Engineer: The target is the DUF4292 domain-containing protein from a Flavobacteriales bacterium.

Target sequence: MNPTIHFLRSCRTWAAMSLVLLASGCLTIEENYTFKKDGSGTMEYVVDLSQMAEMMKSFGDGKDKGELMESGSGEKVAQLKHVDGVKKVKLKREKDGYVERISFAFADVAALNRALNVLMPDSTGVEQTFFTWEGATLVRTNNRYAEAMGKEMAGTDSTAADMAEVLKSMHYKYSFKFAKDISGAKLADGVTREDQGARELHLATDWSVIMKDPKALDLRITLGE

Starting minibinder: SREKRKEKLKELKEKARKLLKEVDKLEKKVKDDDDKDFLKFLKIALIKIIVMAIFIMIQFGLQ

Folding the sequences together gives this model.
């Protein structure tokens, strides 16, 4: 055994191994949409860091636990309360602040888009359209994570295989509930249907897909009669 | 405070990045399969910490 590895095993390695075991998953983002007949609806945005909680505590100094997210979410909630057509803005913190839920009601898809620009800012700062209705088809575009994350990760000295492994453990889930039956869906490559009903669709992907494809979150959901 | 959290996230990221470089050096010298497995495990954990810090900074505008 290499003496340096023995040292790592004797004083920091048990802490590190415990950290990784506790954080075998990584990050989960959830986006849960409900659309009513009149075009209004609700949205829930969840950032779940709970699987990383012990690793973050142990690697850091252990003092500012869930606070890393607290002030940022509060600012987003305050901004959302002033968005036209957005009401019933709520923030819930769970698991010592390692899970945060922001929910709101929106009057129409234009209001939803304004809210999403608060929750998911573009690196350019230009407001973007995330959802549109094309007749009875809901259309989603825009993937805001690839450029922003790519720039910051360019300085990381790691192999492509190791990075891909980490990105696969970062989960992205999104669901849609409608007031009418779903007659069809066109989804991006790499997206899994986890659950489906006559009027709802539950989708999953991961950040290894999101980071490689600017269209990774694109979809078209057509409603019937 | 916002500036304090920004500095803490940067420190966390740099601490993990620094240690990752040391682990990469050791990995190249090591022949034992158990030691290789341990170093790979540690690299993945460190990369997770770096990516998480970057995500939090971007998500909450702390760049």
């Amino acid at each position: 055994m290499n003496p340096t590895i023995h040292f790592l095993r004797s004083c920091r390695t048990w802490a590190a191994m415990s950290l990784v075991l506790l954080a075998s998953g990584c990050l989960t983002i959830e986006e849960n949409y409900t659309f009513k007949k009149d075009g209004s609806g609700t949205m829930e945005y969840v950032v779940d860091l709970s699987q990383m909680a012990e690793m973050m505590k142990s690697f850091g100094d252990g003092k500012d636990k869930g606070e890393l997210m607290e002030s940022g979410s509060g600012e987003k909630v305050a901004q959302l309360k002033h968005v036209d057509g957005v009401k019933k803005v709520k923030l819930k913190r769970e698991k010592d602040g390692y899970v945060e839920r922001i929910s709101f009601a929106f009057a129409d898809v234009a209001a939803l888009n304004r809210a999403l620009n608060v929750l998911m800012p573009d690196s350019t700062g230009v407001e973007q359209t995330f959802f549109t209705w094309e007749g009875a088809t809901l259309v989603r575009t825009n993937n805001r994570y690839a450029e922003a994350m790519g720039k910051e990760m360019a300085g990381t000295d790691s192999t492509a295989a190791d990075m891909a492994e980490v990105l696969k453990s970062m989960h992205y889930k999104y669901s849609f509930k409608f007031a009418k039956d779903i007659s069809g869906a066109k989804l991006a490559d790499g997206v899994t249907r986890e659950d489906q009903g006559a009027r709802e669709l539950h989708l999953a992907t991961d950040w290894s897909v999101i980071m490689k494809d600017p269209k990774a979150l694109d979809l078209r959901i057509t409603l019937g009669e | 405070s916002r500036e304090k959290r920004k500095e803490k996230l940067k420190e966390l990221k740099e601490k993990a990045r620094k240690l990752l470089k040391e682990v990469d050096k050791l990995e190249k010298k090591v022949k034992d399969d158990d030691d290789k497995d341990f170093l790979k495990f540690l690299k993945i954990a460190l990369i997770k910490i770096i990516v998480m810090a970057i995500f939090i900074m971007i998500q909450f505008g702390l760049q």

None of these binders has been made or tested, so structures and binding effects alike are predictions.

Would the binder substitutions L12M, K48R and M52V together be a gain or a loss for binding?

Analyst: A predicted gain, making this mutant the incumbent. On the binder's first helix, M12 keeps leucine's contacts with target M56 and F59. On the second, R48 retains lysine's partners and adds target L22, while the shorter V52 gives up target C26 and L27 but stays against target L49, M52 and M56. The substitutions come together, so none can take the credit.

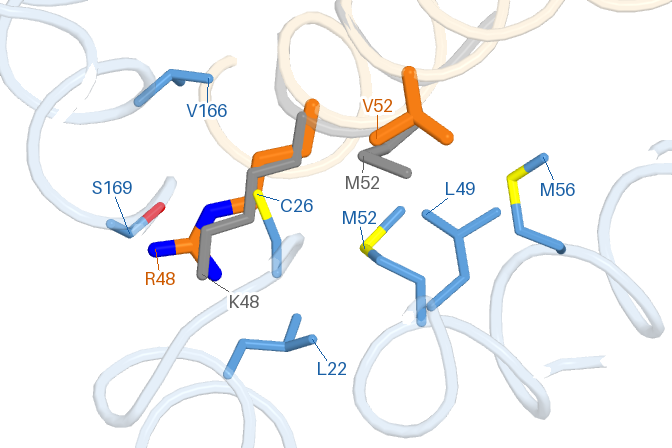
K48R and M52V near target L22, C26, L49 and M56, with old side chains gray, new ones orange and target residues blue. Only one of the repeated predictions is pictured each time, with dashes for its possible hydrogen bonds; the discussion ignores those that don't recur across predictions.

Engineer: Does adding V51F make it bind more tightly?

Analyst: Yes, more tightly, as modelled. Valine, on the second helix, touches target M153, M163, V166 and M170. Phenylalanine keeps M153 and M170 and exchanges the others for target L27, M149, L167 and W207. The ring probably fills a hydrophobic pocket too deep for valine. The new incumbent carries V51F along with the earlier substitutions.

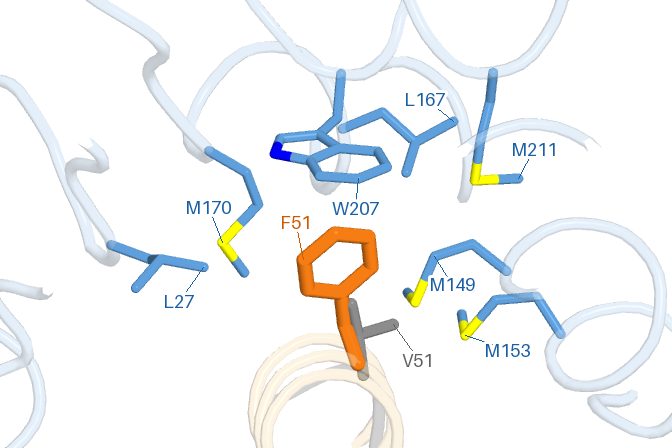
V51F among target L27, M149, M153, L167, M170 and W207.

Engineer: Is V30T an upgrade over the incumbent?

Analyst: No, it's a predicted sideways move, so the incumbent stays. Neither side chain at this loop position steadily touches the target, which may explain why a hydroxyl matters so little.

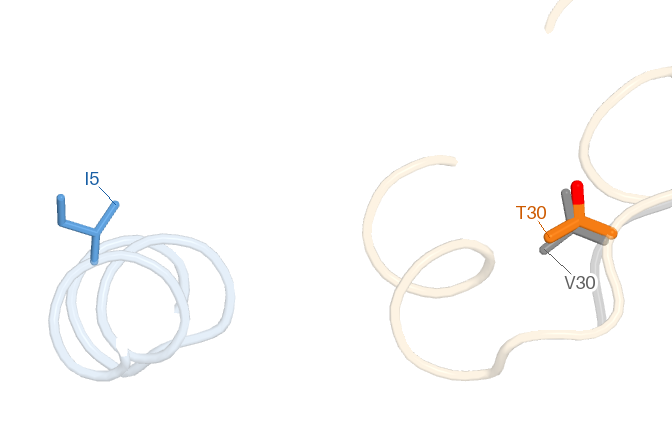
V30T shown with target I5.

Engineer: What is your best estimate of whether I47L strengthens, weakens or preserves binding?

Analyst: Preserves it, by this prediction. Leucine on the second helix holds on to target S158 and V166, releases T156 and M163, and picks up D162. These equally sized side chains seem to offer comparable packing, and I47 stays.

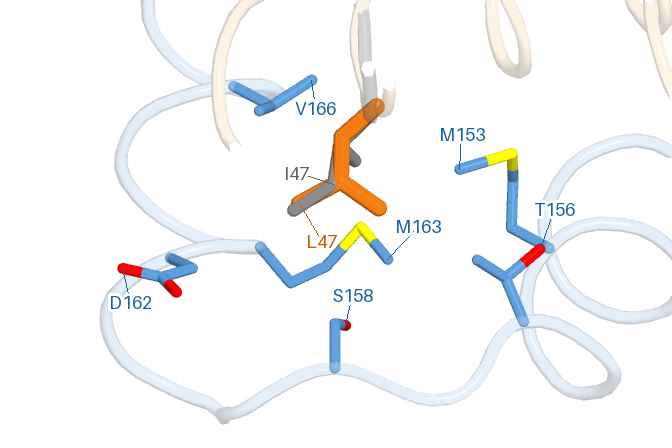
I47L beside target T156, S158, D162, M163 and V166.

Engineer: Should the K43H mutant be considered a downgrade?

Analyst: Yes, a predicted downgrade. Binder K43, on the second helix, forms a salt bridge with target D162. Histidine touches that aspartate and hydrogen-bonds to it, but is mostly uncharged at neutral pH. Losing the charge attraction is the likely cost, and lysine is kept.

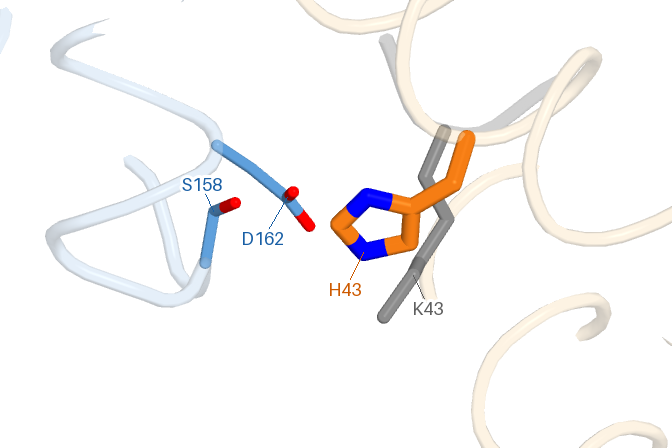
K43H near target S158 and D162.

Engineer: Would A45M be a gain or a loss?

Analyst: Neither one, as computed. Alanine on the second helix only grazes target M55, while methionine rests against it. That extra contact apparently adds little, and A45 remains.

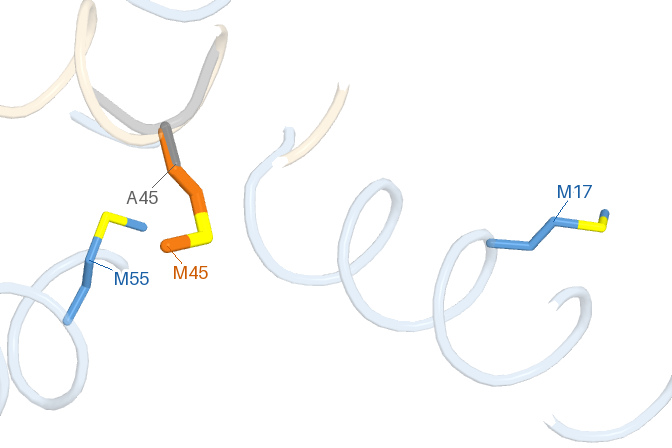
A45M with target M17 and M55.

Engineer: Does the L26V mutant bind more tightly than the incumbent?

Analyst: No, it's expected to bind just as tightly. Both side chains reach target T4 from the first helix, so leucine's extra length seems unnecessary. The incumbent is unchanged.

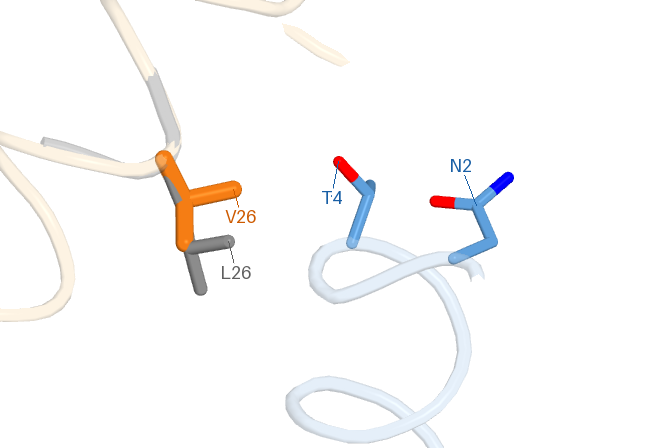
L26V near target N2 and T4.

Engineer: Is K21R an upgrade for binding?

Analyst: No, a sideways move in the prediction. In the incumbent, this first-helix lysine has no steady target partner. Arginine merely brushes target D157, without a salt bridge, and is not carried forward.

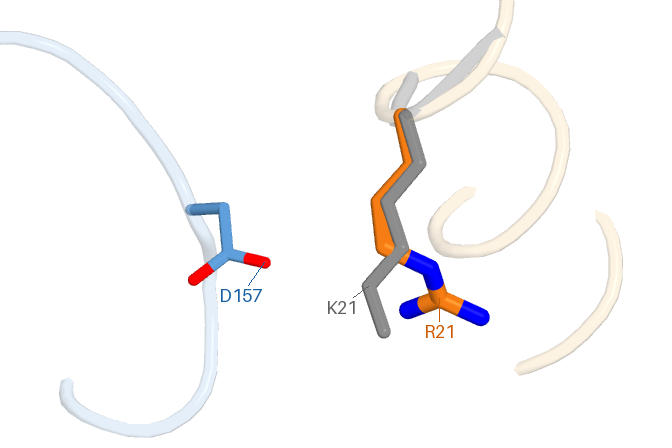
K21R beside target D157.

Engineer: Would you estimate that K8E strengthens, weakens or preserves binding?

Analyst: Preserves it, by the computed estimate. Reversing this first-helix charge removes the salt bridge to target D64 while leaving the contact with target L68. That bridge therefore looks dispensable, though the incumbent keeps K8.

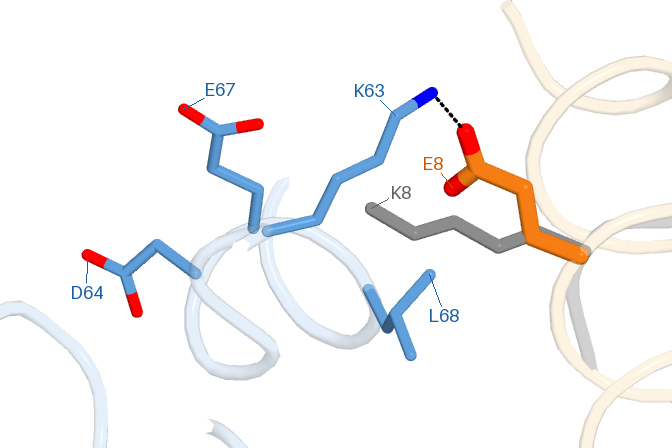
K8E with target K63, D64, E67 and L68.

Engineer: Should we regard F55Y as a downgrade?

Analyst: No, essentially a lateral move, as modelled. Either ring on the second helix nestles among target L27, I29, M149 and W207. Tyrosine gains a hydrogen bond to target Y45 and loses contact with target V47. The bond may only repay the cost of burying a hydroxyl. F55 stays.

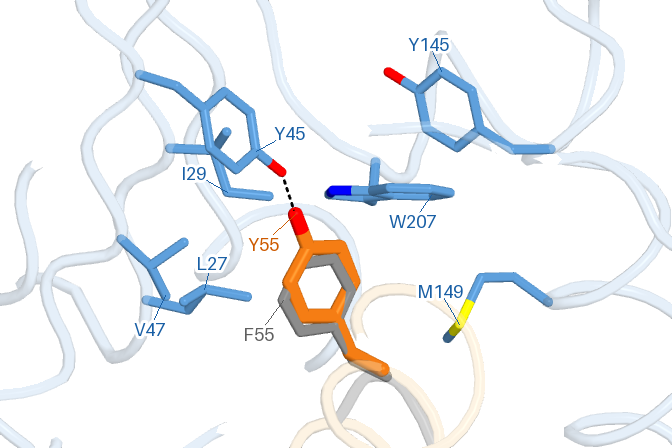
F55Y among target L27, I29, Y45, V47, M149 and W207.

Engineer: Would R5M, R48K and F60Y together be a gain or a loss?

Analyst: Neither is predicted. On the first helix, M5 keeps target L68 and trades S71 for M69. On the second, K48 replaces arginine's hydrogen bond to target S169 with bonds to the backbone of target A23 and G25. Binder Y60 covers target M69, G72, S73 and K76, just as phenylalanine does. Individual effects could be small or could cancel, and none of these is adopted.

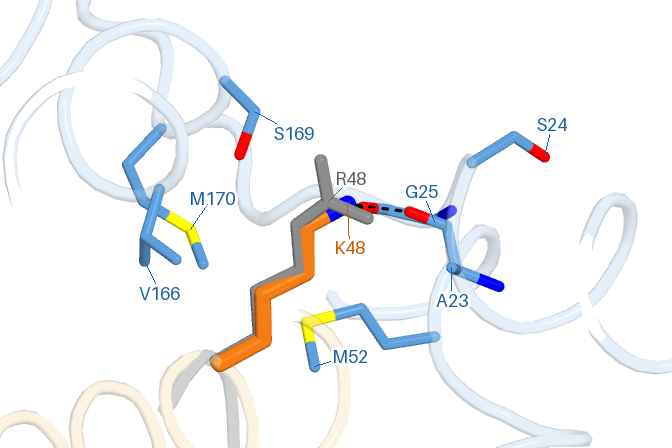
R48K near target A23, G25, V166, S169 and M170.

Engineer: Does the mutant with F38I, I50Q and I54D bind more tightly than the incumbent?

Analyst: No, less tightly, by prediction, so it is set aside. All lie on the second helix. Position 38 moves from target L8 and R9 to C11, R12 and A15. Binder I50 packs against target M153, which glutamine only skims. D54 keeps isoleucine's neighbors, but puts a negative charge beside target E152 and against the nonpolar target M149 and M153. Repulsion and poorer hydrophobic packing are plausible causes, though no substitution is isolated.

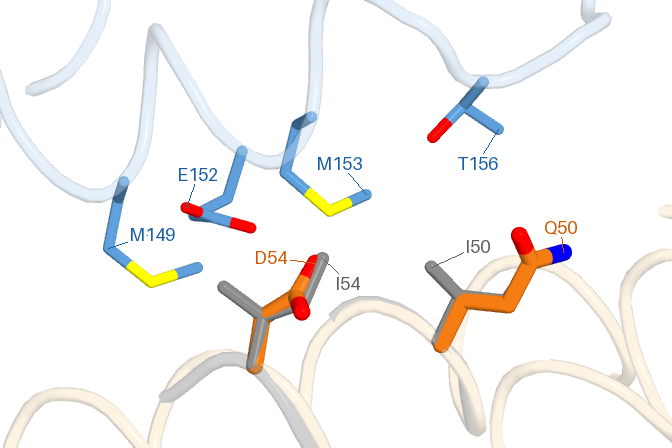
I54D and I50Q with target M149, E152, M153 and T156.

Engineer: Is L26F an upgrade?

Analyst: No, it's computed to be a sideways move. The ring meets target L8 instead of T4, and binder D35 loses its salt bridge to target R9. Position 26 seems to tolerate both smaller and larger hydrophobic residues. Leucine remains.

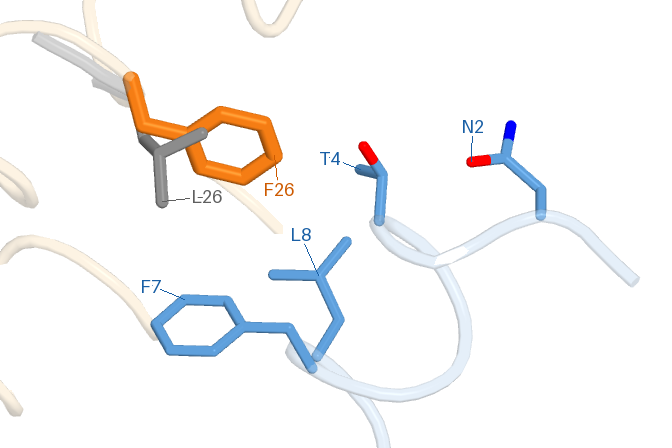
L26F near target T4, F7 and L8.

Engineer: Could you estimate whether I49V strengthens, weakens or preserves binding?

Analyst: Weakens it, by this prediction, so I49 stays. Both residues touch target M55 and F59 from the second helix, so their partners alone don't explain it. Valine, a carbon smaller, may fit less snugly, and neighboring binder I50 also loses contact with target M153.

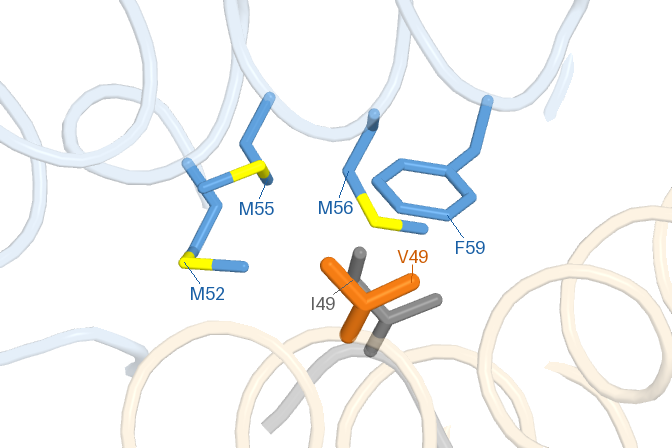
I49V beside target M52, M55, M56 and F59.

Engineer: Should D24E count as a downgrade from the incumbent?

Analyst: No, a lateral move is expected. Aspartate on the first helix hardly reaches target D157. The longer glutamate presses against it, but also brings like charges together, perhaps offsetting any benefit. D24 is retained.

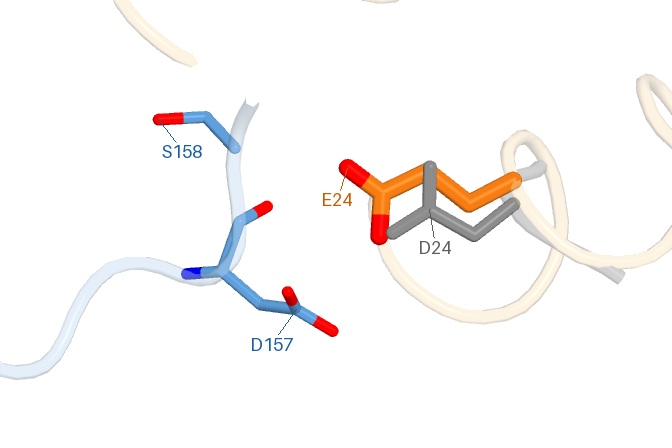
D24E with target D157 and S158.

Engineer: Would combining F41L, R48I and I56Y be a gain or a loss?

Analyst: A predicted loss, and the incumbent stands. Along the second helix, L41 reaches target A15 and S18, whereas phenylalanine has no steady partner. Y56 keeps isoleucine's contacts with target L49 and M69. I48 adds target L21 and M52 but cannot make arginine's hydrogen bond to target S169. Since lysine also makes hydrogen bonds here in the R5M, R48K and F60Y mutant, a long, basic side chain may suit position 48. Either accompanying substitution could be responsible, however.

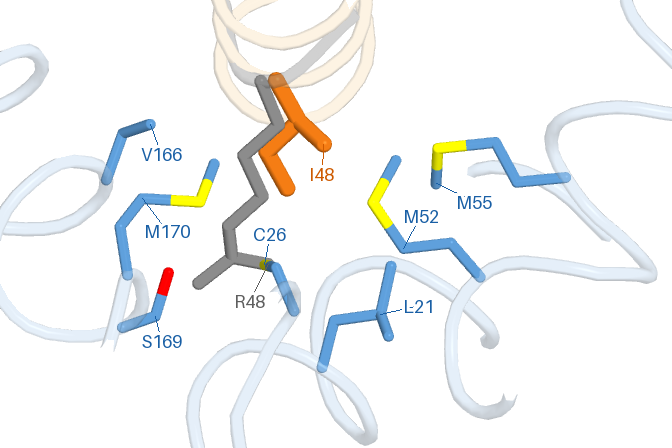
R48I among target L21, C26, M52, V166, S169 and M170.

Engineer: Does the mutant with V30A, I44M and A45W bind more tightly?

Analyst: No, about as tightly, as modelled. Loop position 30 still has no steady target contact. On the second helix, M44 keeps target D162 and E165 but loses V166, while W45 spreads across target S18, C26, M52 and M55. As with A45M, more bulk brings no evident benefit, though here the other substitutions could mask one. None is kept.

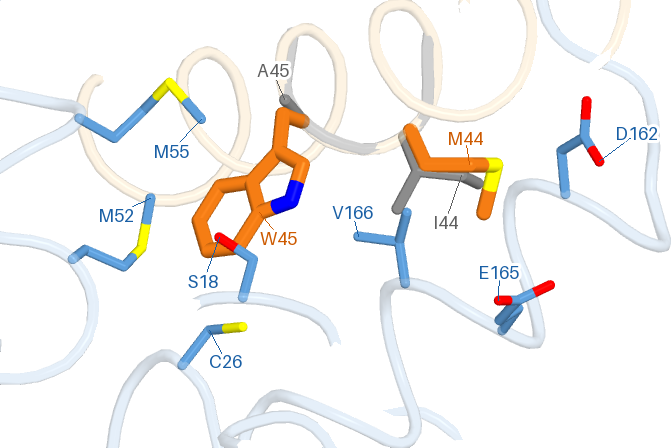
A45W and I44M with target S18, C26, M52, M55, D162, E165 and V166.

Engineer: Is D35T an upgrade over the incumbent?

Analyst: No, a predicted sideways move. Near the start of the second helix, threonine trades aspartate's salt bridge with target R9 for contact with target L8. The exchange seems roughly even, and D35 stays.

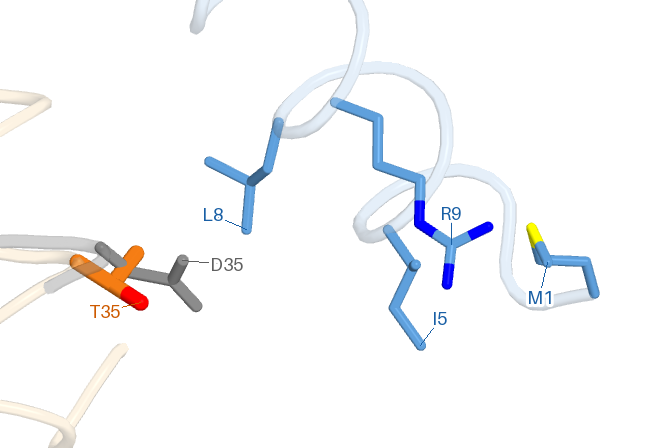
D35T near target I5, L8 and R9.

Engineer: Which design comes out best overall?

Analyst: The one carrying L12M, K48R, V51F and M52V. It is predicted to bind better than the start, with a confidently modelled interface.

Final sequence: SREKRKEKLKEMKEKARKLLKEVDKLEKKVKDDDDKDFLKFLKIALIRIIFVAIFIMIQFGLQ

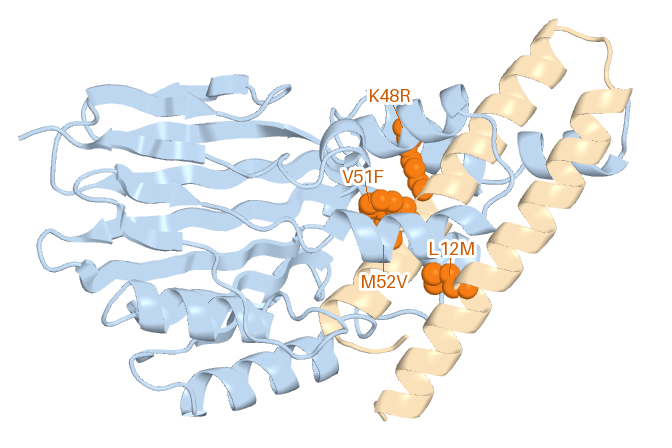
The whole final complex, with the target pale blue, the binder pale orange and side chains that differ from the start as orange spheres.

Engineer: What does this target want from a binder?

Analyst: The predictions favor a hydrophobic second helix fitted against the target's methionine-rich surface. The clearest preference is for phenylalanine over valine at binder position 51, reaching toward target L27, L167 and W207. Position 49 favors isoleucine over valine, and 55 accepts phenylalanine or tyrosine. Binder M12, R48 and V52 are supported only as a group. The modelled interface also includes binder Q59, hydrogen-bonded to target Y45 and Y145, and binder F60 against target M69, though neither contribution is isolated.

Beside that core, the predictions favor a positive charge at binder position 43, facing target D162. Less certainly, they argue for avoiding polar or acidic replacements at 50 and 54 and a purely hydrophobic residue at 48. Extra bulk at 26 or 45 earns no predicted gain, nor do the substitutions at 8, 21, 24, 30 and 35. Added size seems to pay where there is a pocket to fill.